# Fitting an antibody to an acidic patch on a DUF3303 protein

On a helix of this DUF3303 domain-containing protein sits a glutamate that meets both chains of our starting antibody Fv: an arginine pairs with its charge, while a leucine and a tyrosine rest against it. Around it lie more acidic residues and a partly hydrophobic strand.

Target: MPYLLVNIYFPPHKGQEIGKKTLEVFQKFPEDPSIAKRVLQGAVMRTKNGILSMSVSEIPEGKLEEAIDRTNELLDAFSEIEGVNAEVLTVATLVEAMEMIGLKMPS

Starting Fv: VH: QVQLQQSGPRLVRPSQTLSLTCAISGDSIGAGLNLWSWIRQSPSRGLEWLGRTLVFLKPRNKYAVSVESRITVNPDTSRNQFTLQLNSVTPEDTALYYCARHSLVRTRGYDRDYWGQGTLVTVSS VL: QSALTQPASVSGSPGQSITISCTGTSSDVRLLKNVHWYQQHPDKAPKVLLYEVNKRASGVSSRFSGSKSGNTASLTISGLQAEDQADYHCQSSDSNYRGVFGGGTKLTVL

Predicted starting complex, target first:
């Protein structure tokens, strides 16, 4: 069961514009746990390259393409804002990583 | 800088299995959110998408309905390649076969895809 | 079975504008959501021109544009040039995320 990480980087002076866009996006793309279940939503920190907003979703088996389609549409809304960059990543849990090398985590 | 290099036989007899290999350099088949696809082209059918693999933890494959009973796409992460196997071929499977990489995520260069050089496979007795 | 239908051939004179259509069936709601266009010259692999209906690939001239209306996507080439003579393919994916190519269109520059 993959996790999808969405990182959005933006300039600090764009914070109000990003905030308003985020409200629009949440209304247009409400959580649908059958496609992607929110684990962490919009955790923010300052970095040397601007403000980072991090989101993590758990993706049900067989839903990866649908989740990425929805993520692409969501990120299109933010692309209207100058200076915004985004990346989308998949990650394995420690349990999954251990299983790939033939080891099993204690329960 | 990403390159896809195809190899495999150019002549296959009817009822045998067509097997082609696509070797990847400049990228890793198990990294990122990429679709590693096989596509063929013939004068009668044009471009025909056959199938693809998406590799994360395990292969996630999709195949065209027209060939799904006969096709297998196998990724090999240790050799950084993927193969096409098409069983029980007939002369209708004669075509120019391409492998390709397409990004599933638009922010990673959806405007750049990578194609192999093409392999003309003839199915004939 | 869902399909993308293109005209078999289109022709135009240098300097004119031409349009190539790509029509999907109404039974698959995803088939025309994100249409891509490829150009293919003889003996070469297809090369992406447009993606996601109307976005140009890197290095592609603004003479190439795309649009969608209803169940039809369109590729328009303005200011037609001799080197535009090639095969053009539309591509999308269906509701099961299987790839689909149109039948292809041969463009002849007169």
């Amino acid at each position: 069961m993959p996790y999808l990480l969405v990182n959005i980087y933006f300039p600090p002076h764009k914070g109000q514009e990003i905030g308003k866009k985020t409200l629009e996006v949440f209304q247009k793309f409400p959580e649908d746990p059958s496609i992607a279940k929110r684990v962490l939503q919009g955790a923010v920190m300052r970095t040397k390259n601007g403000i980072l907003s991090m989101s993590v979703s758990e993706i049900p088996e067989g839903k990866l393409e649908e989740a990425i389609d929805r993520t692409n549409e969501l990120l299109d809304a933010f692309s209207e804002i100058e200076g915004v960059n985004a990346e989308v990543l998949t990650v394995a849990t420690l349990v999954e990583a251990m299983e790939m090398i033939g080891l099993k985590m204690p329960s | 800088q990403v390159q896809l290099q195809q190899s495999g036989p150019r002549l296959v007899r009817p009822s045998q299995t067509l097997s082609l290999t696509c070797a990847i350099s400049g990228d890793s088949i198990g990294a990122g959110l990429n679709l590693w696809s096989w596509i063929r082209q013939s004068p009668s059918r044009g471009l025909e998408w056959l199938g693809r693999t998406l590799v994360f933890l395990k292969p996630r494959n999709k195949y065209a309905v027209s060939v799904e009973s006969r096709i297998t796409v196998n990724p090999d992460t240790s050799r950084n390649q993927f193969t096409l196997q098409l069983n029980s071929v007939t002369p209708e499977d004669t075509a120019l076969y391409y492998c390709a990489r397409h990004s599933l995520v638009r922010t990673r260069g959806y405007d750049r895809d990578y194609w192999g050089q093409g392999t003309l496979v003839t199915v004939s007795s | 079975q869902s399909a993308l239908t293109q005209p078999a051939s289109v022709s135009g004179s240098p300097g004119q504008s031409i349009t190539i259509s790509c029509t999907g069936t109404s039974s698959d709601v995803r088939l025309l959501k994100n249409v891509h266009w490829y150009q293919q010259h003889p003996d070469k692999a297809p090369k992406v021109l447009l993606y996601e209906v109307n976005k140009r690939a890197s290095g592609v001239s603004s003479r190439f544009s795309g649009s969608k209306s209803g169940n039809t996507a369109s590729l328009t080439i303005s200011g037609l040039q001799a080197e535009d003579q090639a095969d053009y393919h539309c591509q999308s994916s269906d509701s099961n995320y299987r790839g689909v190519f149109g039948g292809g269109t041969k463009l002849t520059v007169l």

All structures and binding effects here are computed, not measured, and may be mistaken. Antibody residues are labelled heavy or light and numbered sequentially along each chain; unlabelled residues are the target's. Each design modifies the best so far, called the working design.

## 1. Heavy R106S and light R30K

Heavy R106 contacts N72 and forms a salt bridge with D76, while light R30 pairs with D69. Predicted affinity holds about level, and neither substitution is kept. Both bridges disappear, although the serine still hydrogen-bonds to N72, so these charge pairs may be dispensable.

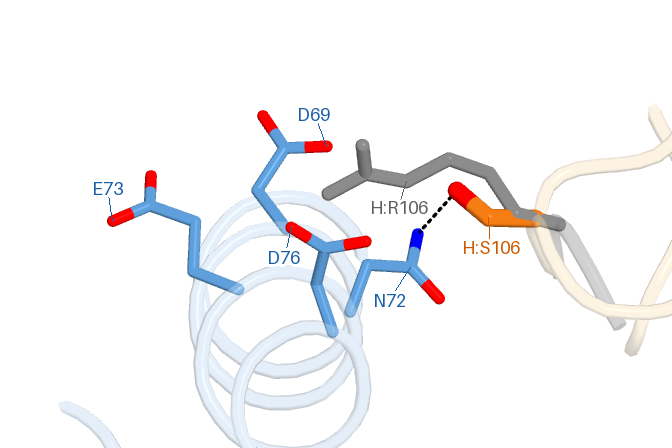
Heavy R106S near D69, N72, E73 and D76, with the old side chain gray, the new one orange and target residues blue. Here and below, any dashes link polar atoms that lie close in one sampled model; the text follows the consensus of the predictions, so the two can differ.

## 2. Heavy L33E and heavy F56M

Heavy L33 lies against I68, V88 and T90; heavy F56 covers P2, T90, V91 and A92. The design ranks about the same and is set aside. The glutamate touches L89 but nears the like-charged E87, and the methionine misses A92. New hydrogen bonds from the heavy G32 backbone to T90 may compensate.

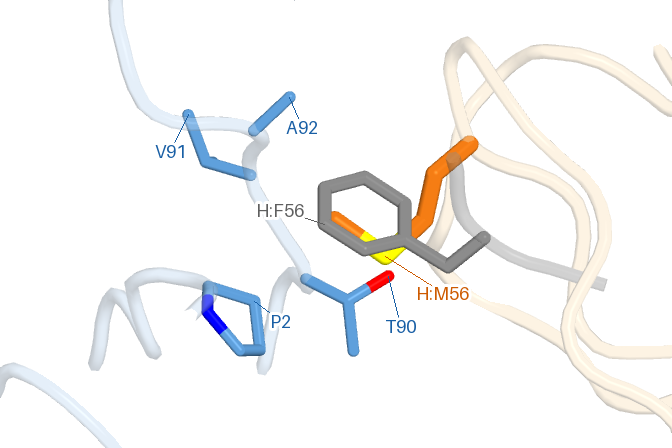
Heavy F56M beside P2, T90, V91 and A92.

## 3. Heavy R60L and light Y97K

Heavy R60 only grazes P2, E61 and L64. Light Y97 spans E65, E66 and D69, hydrogen-bonding to the last. Predicted affinity falls, so the working design stands. The new pose is too uncertain for its contacts to explain why.

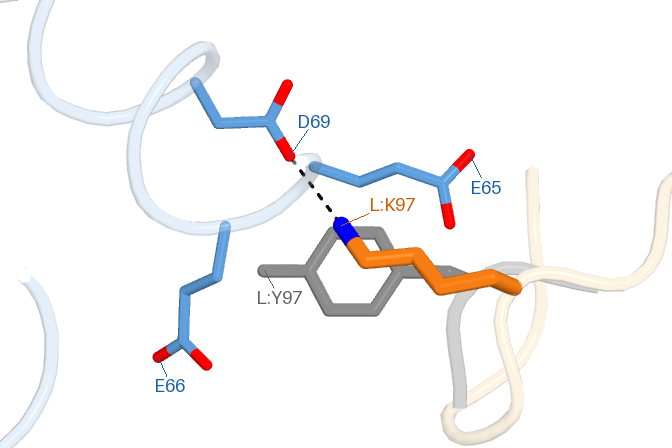
Light Y97K with E65, E66 and D69.

## 4. Heavy V105Q and light K33N

Heavy V105 rests on V88, and light K33 forms a salt bridge with E73. This pair ranks worse and is dropped. The glutamine merely brushes V88 and L89, and the asparagine finds no lasting partner. Losing the hydrophobic contact, the charge pair or both could be responsible.

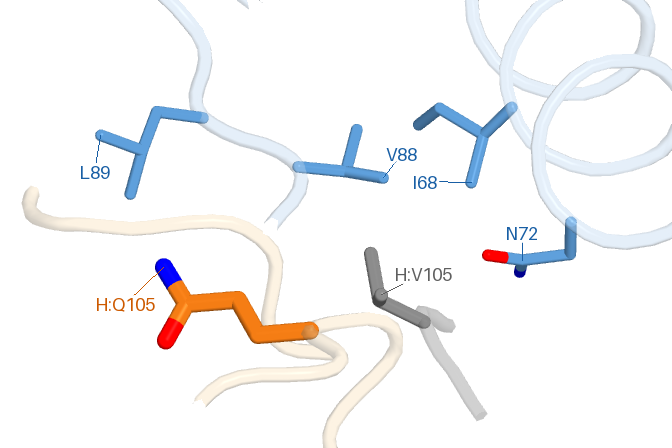
Heavy V105Q near I68, N72, V88 and L89.

## 5. Heavy L104M and light Y97F

Heavy L104 sits against E65 and I68, its backbone bonded to N72. Light Y97 covers E65, E66 and D69. Predicted affinity rises, and both substitutions enter the working design.

The methionine keeps the leucine's contacts, the phenylalanine gives up only the hydrogen bond to D69, and light K33 settles against E73. The tyrosine's hydroxyl seems unnecessary, though either substitution could supply the gain.

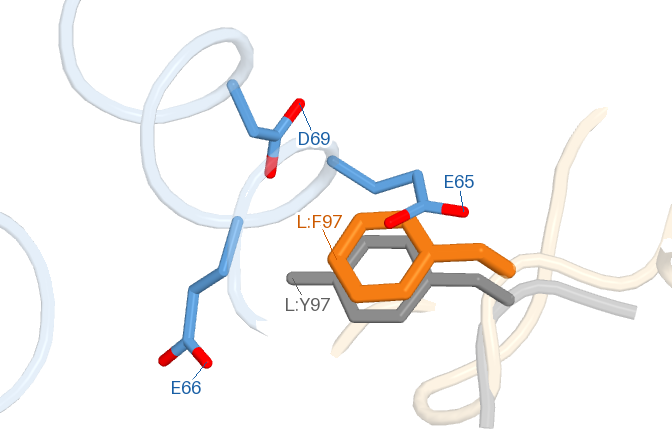
Light Y97F against E65, E66 and D69.

## 6. Heavy F56Y and light E52Y

Heavy F56 occupies the patch around P2 and T90, while light E52 sits near the like-charged D76. The ranking hardly moves, and neither is retained. Heavy Y56 hydrogen-bonds to the V91 backbone but loses A92, and light Y52 skims N72. Gains and losses may cancel.

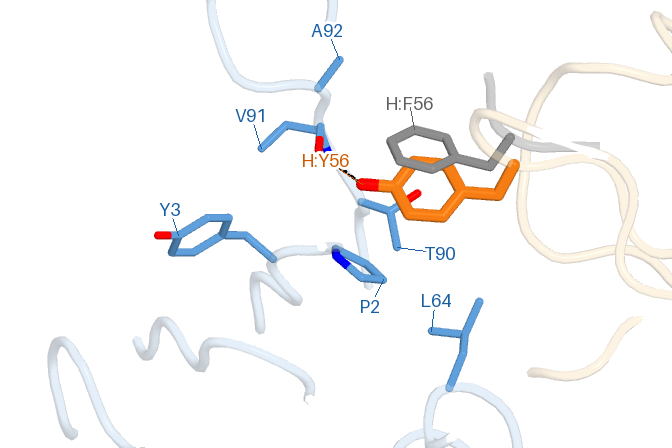
Heavy F56Y among P2, Y3, L64, T90, V91 and A92.

## 7. Heavy R52H and light K33V

Heavy R52 forms a salt bridge with E65, and light K33 now pairs with D69 and E73. Predicted affinity decreases, so both originals stay. The histidine hydrogen-bonds to E65, while the valine scarcely reaches E73. Removing positive charges beside an acidic helix is the likely cost, even though heavy K62 steps in to pair with E65.

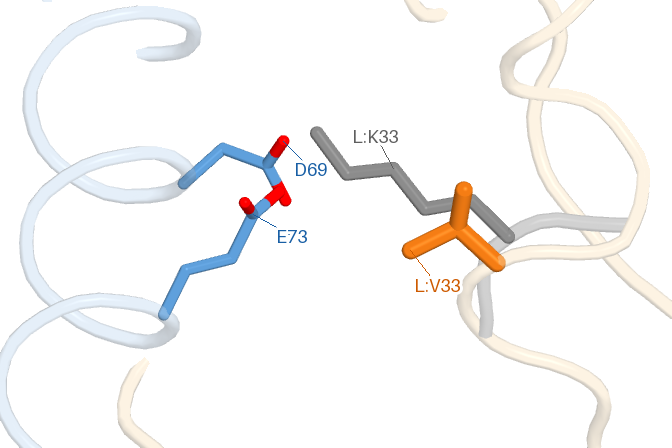
Light K33V near D69 and E73.

## 8. Heavy L33N and heavy L57H

Heavy L33 contacts I68, V88 and T90; heavy L57 contacts A92, E96 and M100. The result ranks worse and is discarded. The asparagine only brushes L89, the histidine loses A92, and heavy R106 trades D76 for D69. Reduced hydrophobic packing may account for the drop.

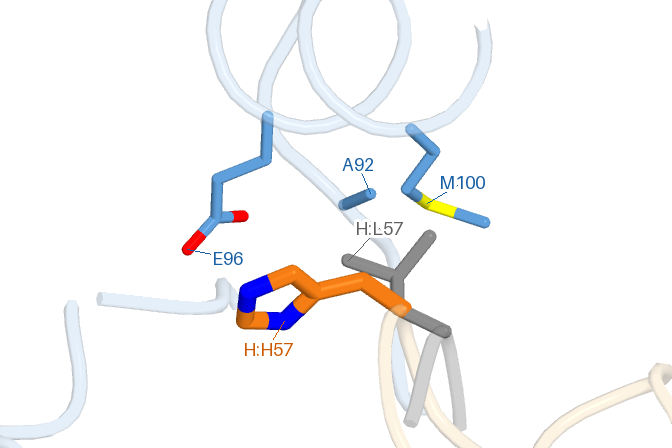
Heavy L57H beside A92, E96 and M100.

## 9. Heavy L57K and heavy R60D

Heavy L57 leans on A92, E96 and M100, while heavy R60 just reaches L64. Predicted affinity increases, and the working design takes both.

The lysine lies along E96 and forms a salt bridge with it, plausibly a good use of a long carbon chain with a charged tip. The aspartate meets G62. Heavy L35 and heavy L54 gain contact with E65 as heavy L33 loosens from I68 and V88, so the benefit may involve a wider shift.

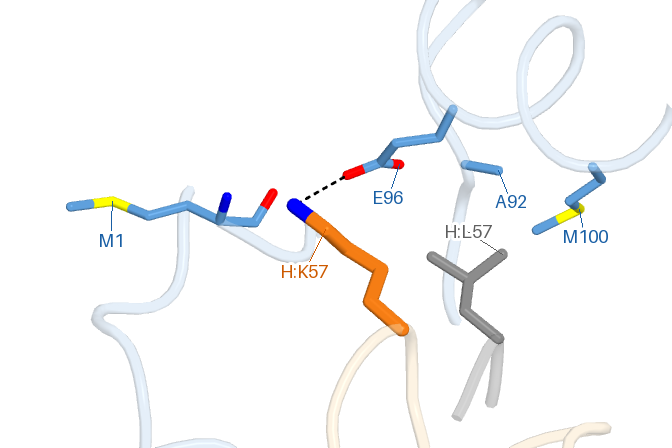
Heavy L57K with M1, A92, E96 and M100.

## 10. Heavy D60R and light F97R

Heavy D60 touches G62, and light F97 stretches across E65, E66 and D69. Predicted affinity falls sharply, and the pair is rejected. Light R97 forms salt bridges with E65 and D69 but fits closely only against E65. Heavy R60 leaves G62, and light K33 loses D69. The new charge pairs apparently cannot repay those losses.

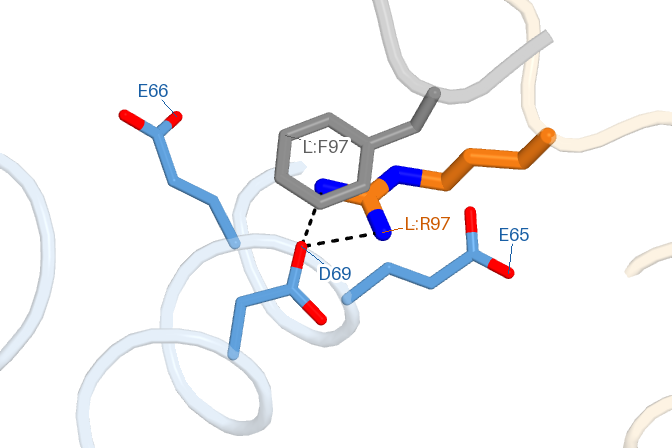
Light F97R beside E65, E66 and D69.

## 11. Heavy V105L and light F97H

Heavy V105 meets V88, while light F97 covers E65, E66 and D69. This design ranks far worse and goes no further. The leucine adds contact with I68, but the histidine holds only E65, and light K33 again loses D69. The smaller, more polar ring is the likelier cause, though it is not tested alone.

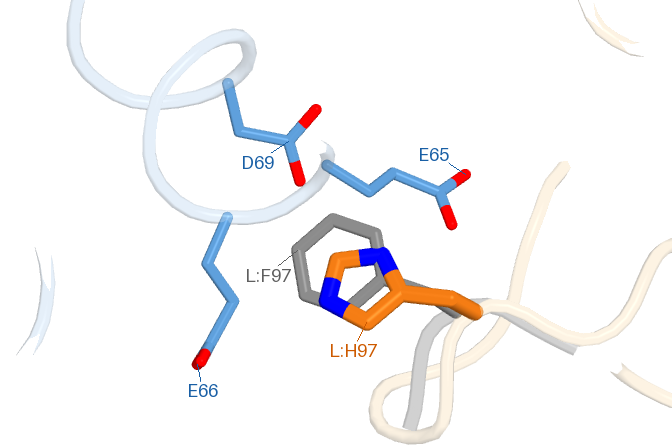
Light F97H near E65, E66 and D69.

## 12. Heavy D60N and light F97H

Heavy D60 sits on G62, with light F97 on its acidic stretch of helix. Predicted affinity decreases steeply, leaving the working design unchanged. The asparagine only grazes E65, and the histidine again gives up E66 and D69. Similar large losses with different companion substitutions suggest that the phenylalanine matters.

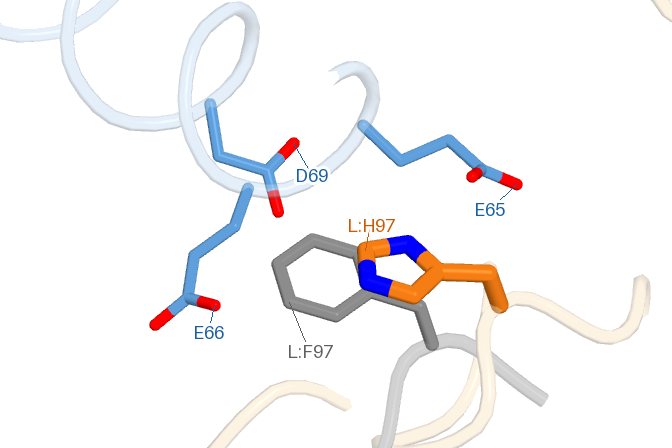
Light F97H with E65, E66 and D69.

## 13. Heavy L35Y and heavy D60L

Heavy L35 rests against E65, and heavy D60 against G62. The combination ranks worse and is not kept. The tyrosine adds a hydrogen bond to E65, but heavy L60 has no stable contact, heavy L54 leaves L64 and E65, and heavy K58 loses E61. The bulkier ring may displace its neighbours, or the G62 contact may be missed.

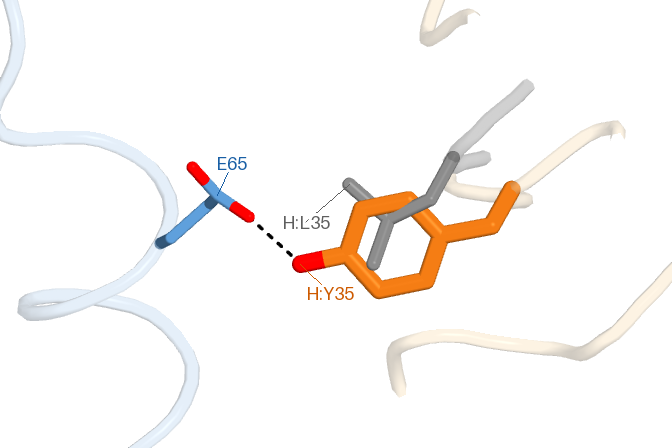
Heavy L35Y beside E65.

## 14. Heavy L33P and heavy M104L

Heavy L33 now only skims I68, V88, L89 and T90; heavy M104 contacts E65, I68 and N72. Predicted affinity is essentially unchanged, and the working design stays. The proline nestles against I68 and T90, while the leucine reproduces the methionine's contacts, suggesting that either can fill that spot.

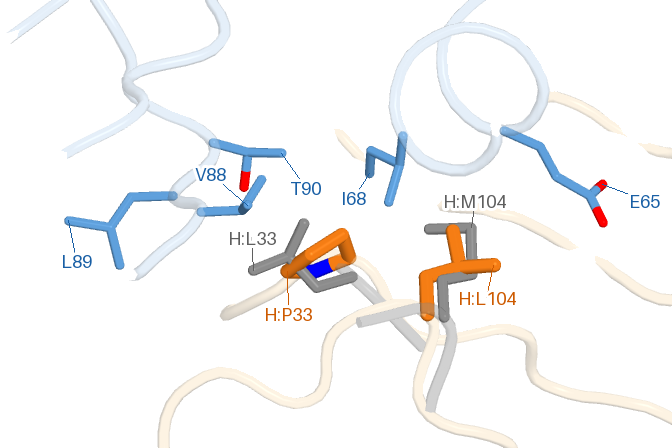
Heavy M104L and heavy L33P with E65, I68, V88, L89 and T90.

## 15. Heavy G30T and heavy F56Y

Heavy G30 has no consistent target contact, while heavy F56 lies over P2, T90 and V91. The design ranks better, and both substitutions are kept.

The tyrosine stays on P2 and T90 and hydrogen-bonds to the V91 backbone; the threonine has no regular partner. That bond may help, but it also appeared in design 6 without a gain, so the contacts do not fully explain the result.

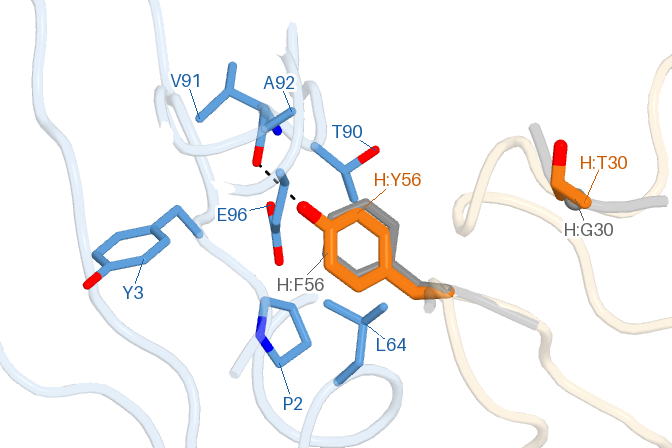
Heavy F56Y and heavy G30T with P2, Y3, L64, T90, V91, A92 and E96.

## What this target wants

Design 15 is the overall best, ranking far better than the start with a confidently predicted interface. It carries heavy G30T, heavy F56Y, heavy L57K, heavy R60D, heavy L104M and light Y97F.

Final Fv: VH: QVQLQQSGPRLVRPSQTLSLTCAISGDSITAGLNLWSWIRQSPSRGLEWLGRTLVYKKPDNKYAVSVESRITVNPDTSRNQFTLQLNSVTPEDTALYYCARHSMVRTRGYDRDYWGQGTLVTVSS VL: QSALTQPASVSGSPGQSITISCTGTSSDVRLLKNVHWYQQHPDKAPKVLLYEVNKRASGVSSRFSGSKSGNTASLTISGLQAEDQADYHCQSSDSNFRGVFGGGTKLTVL

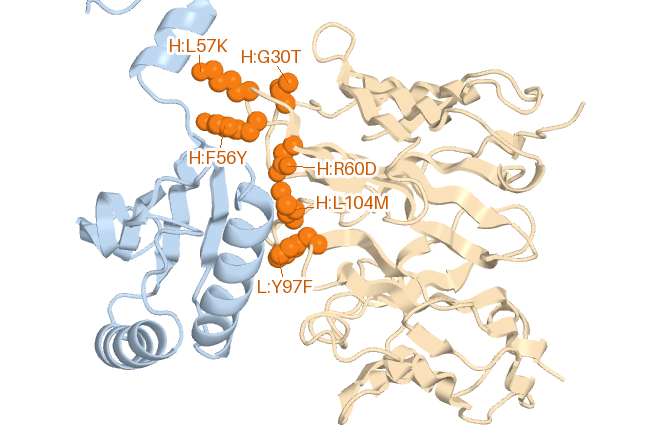
The final complex, with the target pale blue, the antibody pale orange and side chains that differ from the start as orange spheres.

The predictions favor covering the acidic helix with nonpolar side chains and placing positive charges alongside. That means phenylalanine at light 97 across E65, E66 and D69, and methionine or leucine at heavy 104 against E65 and I68. Heavy R52 pairs with E65, and light K33 with D69 and E73.

Beyond that core, they favor valine at heavy 105 on V88, tyrosine at heavy 56 by P2 and T90, lysine at heavy 57 for E96, and aspartate at heavy 60 by G62. Because substitutions came in pairs, each preference is an inference.

Above all, the predictions argue against histidine, lysine or arginine at light 97. Designs that strip the charge from light 33 or put leucine at heavy 60 also rank worse. Even on this acidic surface, new salt bridges appear to be a poor trade for close packing on the helix.